Design review of a minibinder against polyketide cyclase

The binder covered a largely hydrophobic surface of polyketide cyclase, formed by several loops and one face of a helix that turns polar toward its far end.

Target sequence: MASYTIEINETFDVPRSRVFALFADHKRFGQLLGAPVKRIKDSDQADPNGIGSVRKIGIGPIGLEETILSFEPDSLIEYTISSLSPIKNHFGRIRFDDTPDGLTQIRYTIRFDDIVPFTGKVVSTTLEQGIRRGIKRVPELA

Starting binder, 63 residues: PPFEDLSPEEQERRRETRFYLILAKSVVLTIGFGGLNPEELPEEFKTMFENLALVERLIEARS

Computed backbone of the complex, before any changes:
């Protein structure tokens, strides 16, 4: 069984609250990824994208559901896959910080393990390339 | 060896492997092109589809 970690560190000349809002709103997160995303369960918190909310990524019966585990406005989003998945023990974390020179930094980590050997590597590469492609659009979309 | 010649336990392992590979292909399709047409995927994601097919063949050859 192999484990995989994605680590993405990027800086934007965009206010931190606007960068956070882009990642936190499940529909806008789908626009960033270039993938269909729909919130299928609202959070019990005031923000429907908060803790306990569930988003579906993909169309039809084949797709992933992700549950939000942590939601700290302008600071932190943590989530996990909560449906059938080609990988296991998945955990995603996005931290948002101000830099000393007044920019916004994100630190995005995703970890998970294989179920079928080598499949996790393909999934890891796919996710990282998809997220990095989307991150290039943050100044436009935020 | 042909699927029908495998033991019941091996047949079940083959079905489970194919099931998870289908889920992985769905991830590649969803992220690469929003769940649309595989022939329109960016080249980097087409390579990932091909790698999943290779993984399936390698696993079957070892069983």

The binder's first helix lay against target I57, I62, L64, L84 to P86, I115 and V116, and reached T126, L127 and R133. Its second helix followed the target from F118 to R133. Every structure and binding outcome here was computed, with nothing measured. The starting design served as the initial lead, and all edits refer to binder positions.

Round 1. The takeaway for Y20→F with M48→F was that predicted binding deteriorated. Y20 had rested on target I115 and V116, and M48 on target V122, T125, T126 and Q129. The variant could not be placed reliably, so the lost hydroxyl and the rigid ring replacing methionine both remained possible causes.

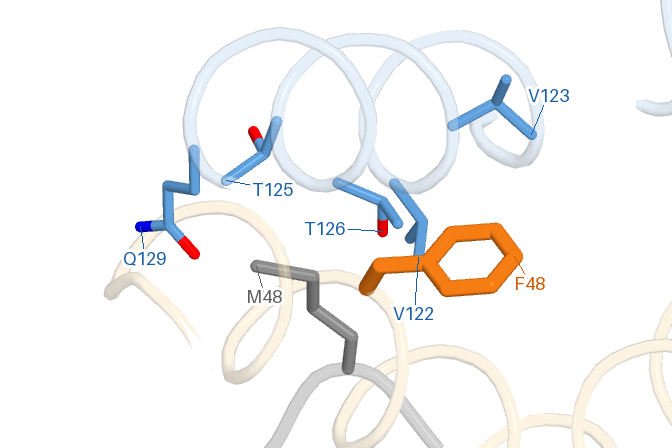
M48→F overlaid on the earlier pose near target V122, T125, T126 and Q129, with the old side chain gray, the new one orange and target residues blue. Here and below, any dashes link polar atoms that lie close in one sampled model; the text goes by what most predictions agree on, which may be fewer bonds.

Round 2. The E44→M, V55→L variant was about level with the current lead in predicted binding. Position 44 moved from target Q129 to R133, and position 55 from target F118 to V122. Binder L21 and G34 gained contacts while F45 and M48 lost some, perhaps an even trade. The edits were not kept.

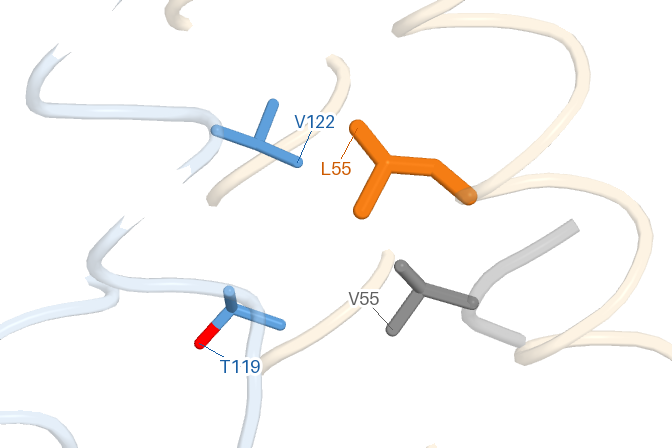
V55→L near target T119 and V122, with the old binder overlaid on the new pose.

Round 3. With S26→D and M48→Q, the binder was predicted to hold the target more firmly, and it became the current lead. D26 touched target I62 as serine had. Q48 retained only target Q129, which binder E44 no longer reached. Glutamine may suit that polar stretch, but the contacts did not explain the gain, and neither edit was tested alone.

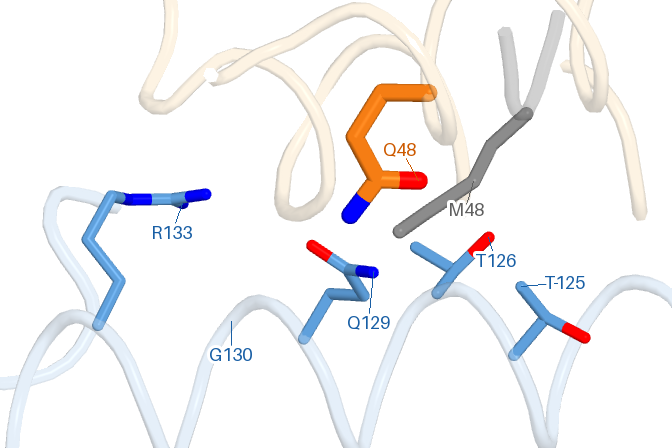
M48→Q near target T125, T126, Q129 and R133, with the old binder overlaid on the new pose.

Round 4. The computed outcome for A24→L with L54→E was much looser binding, and the pair was dropped. A24 had sat against target P86 and T119, while L54 had no consistent partner on the target. No dependable bound structure emerged to separate the added bulk at 24 from the new charge at 54.

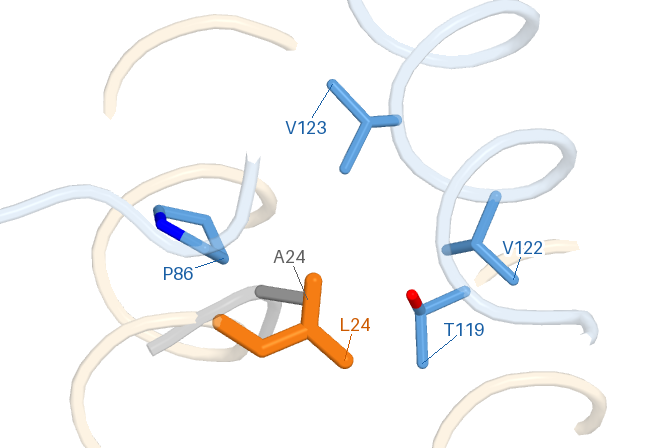
A24→L beside target P86, T119, V122 and V123.

Round 5. For T17→A with G32→A, predicted binding deteriorated sharply, and the current lead stood. T17 had leaned on target V116, which alanine only grazed. G32's backbone hydrogen bond to target R133 gave way to a faint contact, possibly because the helix end needed glycine's conformational freedom. Binder I31 newly reached target L33, without making up the loss.

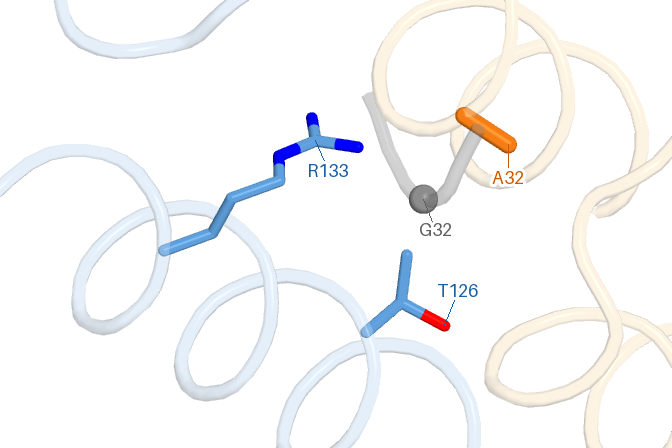
G32→A beside target T126 and R133.

Round 6. The F45→L, N51→S variant was a weaker predicted binder than the current lead and was set aside. F45 had lain against target R133, which leucine merely brushed. N51 had contacted target T125 and hydrogen-bonded to T126, whereas serine, probably too short, just skimmed target V122. A new hydrogen bond from binder Q48 to target Q129 did not compensate.

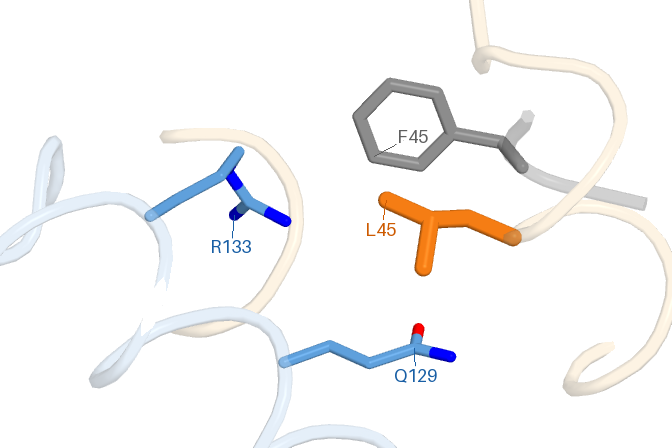
F45→L near target Q129 and R133, with the old binder overlaid on the new pose.

Round 7. With L21→I and D26→V, the modelled binder held the target far less firmly, so neither edit stayed. L21 had lightly touched target P117 and T119, and D26 had met target I62. The variant's placement was uncertain. Both new side chains branch close to the backbone, which may have destabilized the first helix.

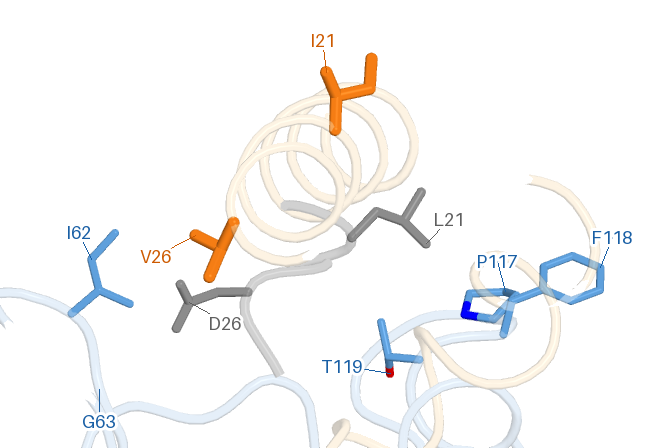
D26→V and L21→I overlaid on the earlier pose near target I62, P117 and T119.

Round 8. The prediction for F19→K with V28→Y was a binder likely looser than the current lead, which remained in place. Lysine gave up F19's hydrophobic contact with target L84, and tyrosine engaged target V122 and T126 as faintly as valine had. Despite new contacts with target L33 and F118, binder I31 lost target L127, and binder G32 lost its hydrogen bond to target R133.

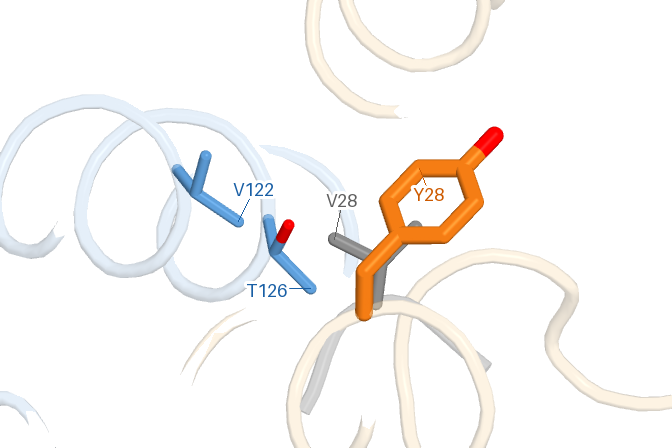
V28→Y beside target V122 and T126.

Round 9. The takeaway for L21→A with L23→F was a steep fall in predicted binding. L23 had nestled against target L84, S85 and P86, while L21 had made only glancing contact. An aromatic ring may fit that loop poorly, but the variant had no trustworthy pose to confirm this. Both edits were discarded.

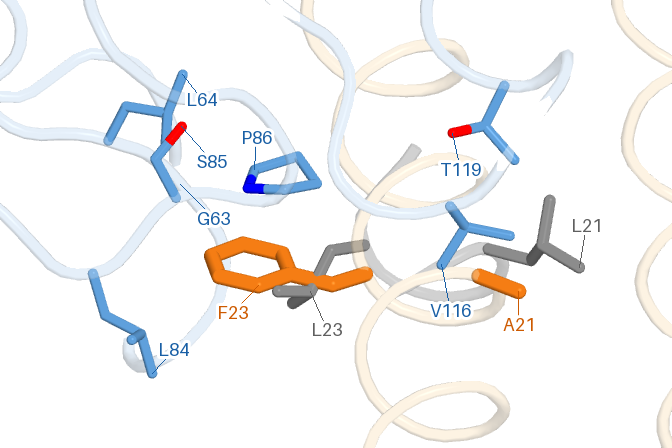
L23→F and L21→A near target L84, S85, P86, V116 and T119.

Round 10. The Y20→M, L23→A variant was a far weaker binder in the prediction and was not retained. Y20 had covered target I115 and V116, and L23 the target's L84 to P86 loop. No reliable complex resulted, plausibly because trimming both side chains removed hydrophobic surface from two loop contacts at once.

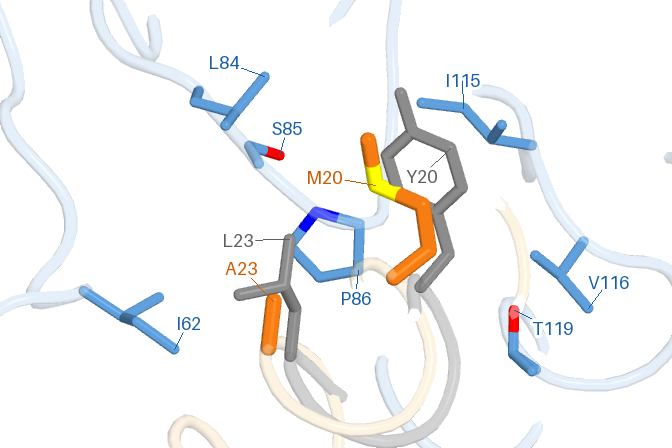
Y20→M and L23→A near target L84, S85, P86, I115 and V116.

Round 11. With A24→L and F49→Q, the binder was expected to hold the target more firmly, and it took over as the current lead. Alanine had met target P86 and T119; leucine reached T119 and the hydrophobic V122. Position 49 had no regular target contact before or after. Binder L21 replaced Y20 on target V116, and binder D26 shifted from target I62 to I59 and G60. Since A24→L had also appeared in round 4 on the same lead, L54→E became the likelier culprit there, though F49→Q might instead have made the difference here.

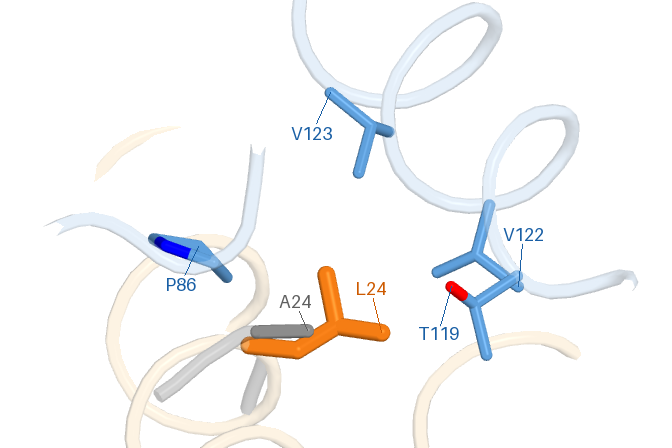
A24→L beside target P86, T119, V122 and V123.

Round 12. The computed outcome for P1→Q with F45→Y was tighter binding, and both edits entered the current lead. Position 1 had no lasting target contact in either form, and Y45 gave up F45's contact with target R133. However, binder G34 gained a backbone hydrogen bond to that arginine, binder L41 settled against it, and binder E44 regained target Q129. The benefit may therefore have been indirect.

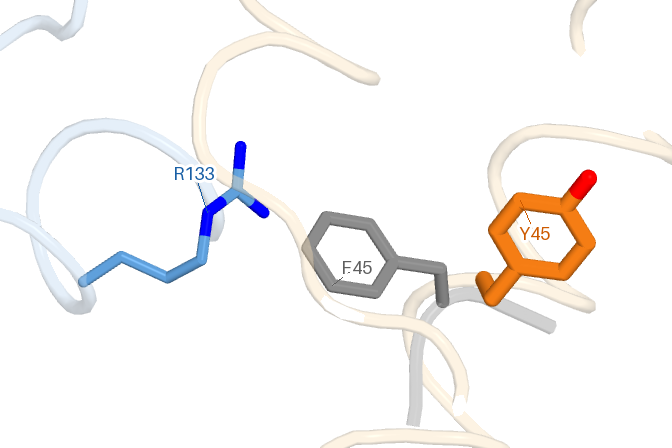
F45→Y beside target R133.

Round 13. For L24→K with F33→L, predicted binding deteriorated greatly, leaving the current lead unchanged. L24 had sat among target P86, T119 and V122, while F33 had only brushed target R133. Burying a charge in that mostly nonpolar patch was a plausible cost, although the variant could not be positioned with confidence.

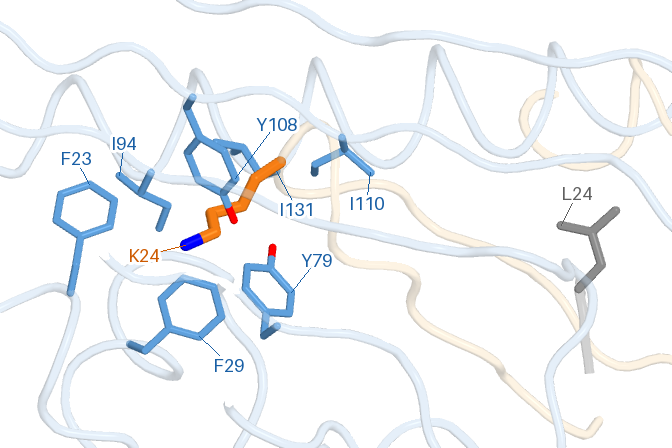
L24→K overlaid on the earlier pose, with target F23, F29, Y79, I94, Y108, I110 and I131 drawn.

Round 14. The L21→K, G35→L variant was a much weaker predicted binder and was dropped. L21 had rested on target V116, and G35, in the binder's loop, had grazed target R133. No convincing pose was found. Lysine may have suited the valine poorly, or leucine may have restricted the loop's turn.

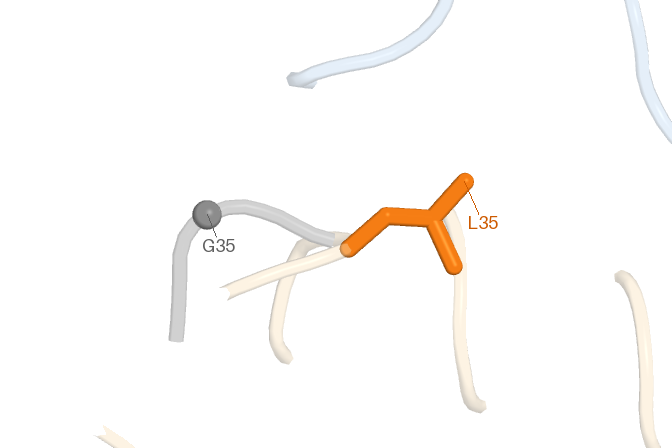
G35→L overlaid on the earlier pose, with no target residue near enough to draw.

Round 15. With V28→M and G34→P, the binder was modelled to hold the target less firmly, and the current lead stayed. M28 engaged target V122 more fully than valine had. P34 touched the target's G34 and R133 but lost glycine's backbone hydrogen bond to the arginine, perhaps because proline constrained the loop. Other contacts formed, but binder L21 left target V116, and binder D26 left target I59 and G60.

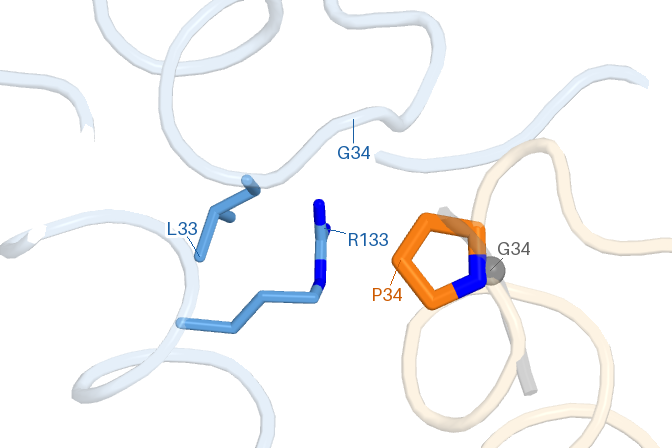
Binder G34→P beside target L33, G34 and R133.

Round 16. The prediction for I31→A with L41→I was likely looser binding, and neither edit was carried forward. I31 had bridged target I59, T126 and L127, with a backbone hydrogen bond to R133; alanine kept only a trace of contact with T126. I41 barely reached target R133, on which leucine had rested. Binder D26 and T30 also lost target I59, suggesting that this end of the helix had loosened.

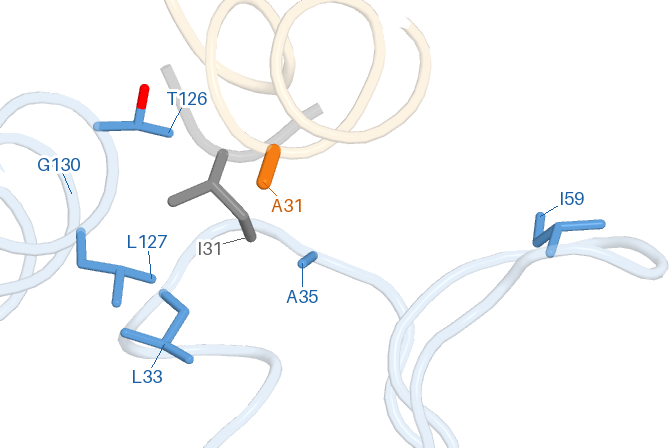
I31→A among target L33, A35, I59, T126, L127 and G130.

The best design was the lead from round 12, predicted to bind far better than the start. It carried P1→Q, A24→L, S26→D, F45→Y, M48→Q and F49→Q.

Final sequence: QPFEDLSPEEQERRRETRFYLILLKDVVLTIGFGGLNPEELPEEYKTQQENLALVERLIEARS

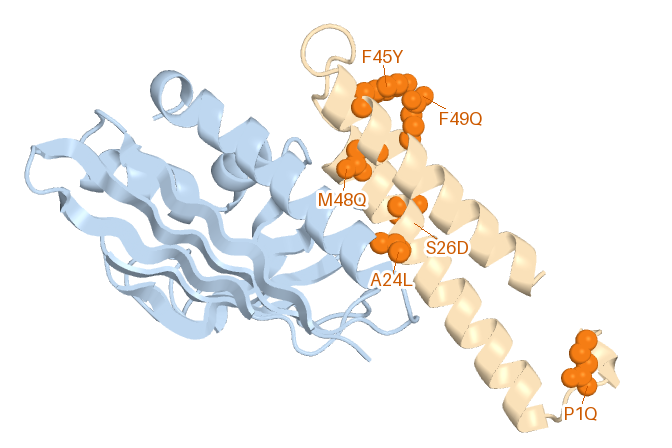
The final complex, with the target pale blue, the binder pale orange and side chains that differ from the start as orange spheres.

Against this target, the predictions favored a largely hydrophobic face on the binder's first helix: T17 and L21 on target V116, Y20 on target I115, L23 on target L84 to P86, L24 among target P86, T119 and V122, and I31 across target I59, T126 and L127. Leucine-sized aliphatic side chains suited most of these sites, with aspartate at 26 beside target I59 and G60.

On the target's helix, they favored polar partners, with the amides of binder Q48 and N51 hydrogen-bonding along target T125, T126 and Q129. Target R133 was held by the backbone of binder I31, G32 and G34, flanked by binder L36 and L41, and paired in a salt bridge with binder E44.

The predictions disfavored variants that replaced the binder's glycines at 32, 34 or 35, put lysine at 19, 21 or 24 or glutamate at 54, changed Y20 or L23, or shortened T17, I31 or N51. Because edits always came in pairs, each single-position preference remained an inference.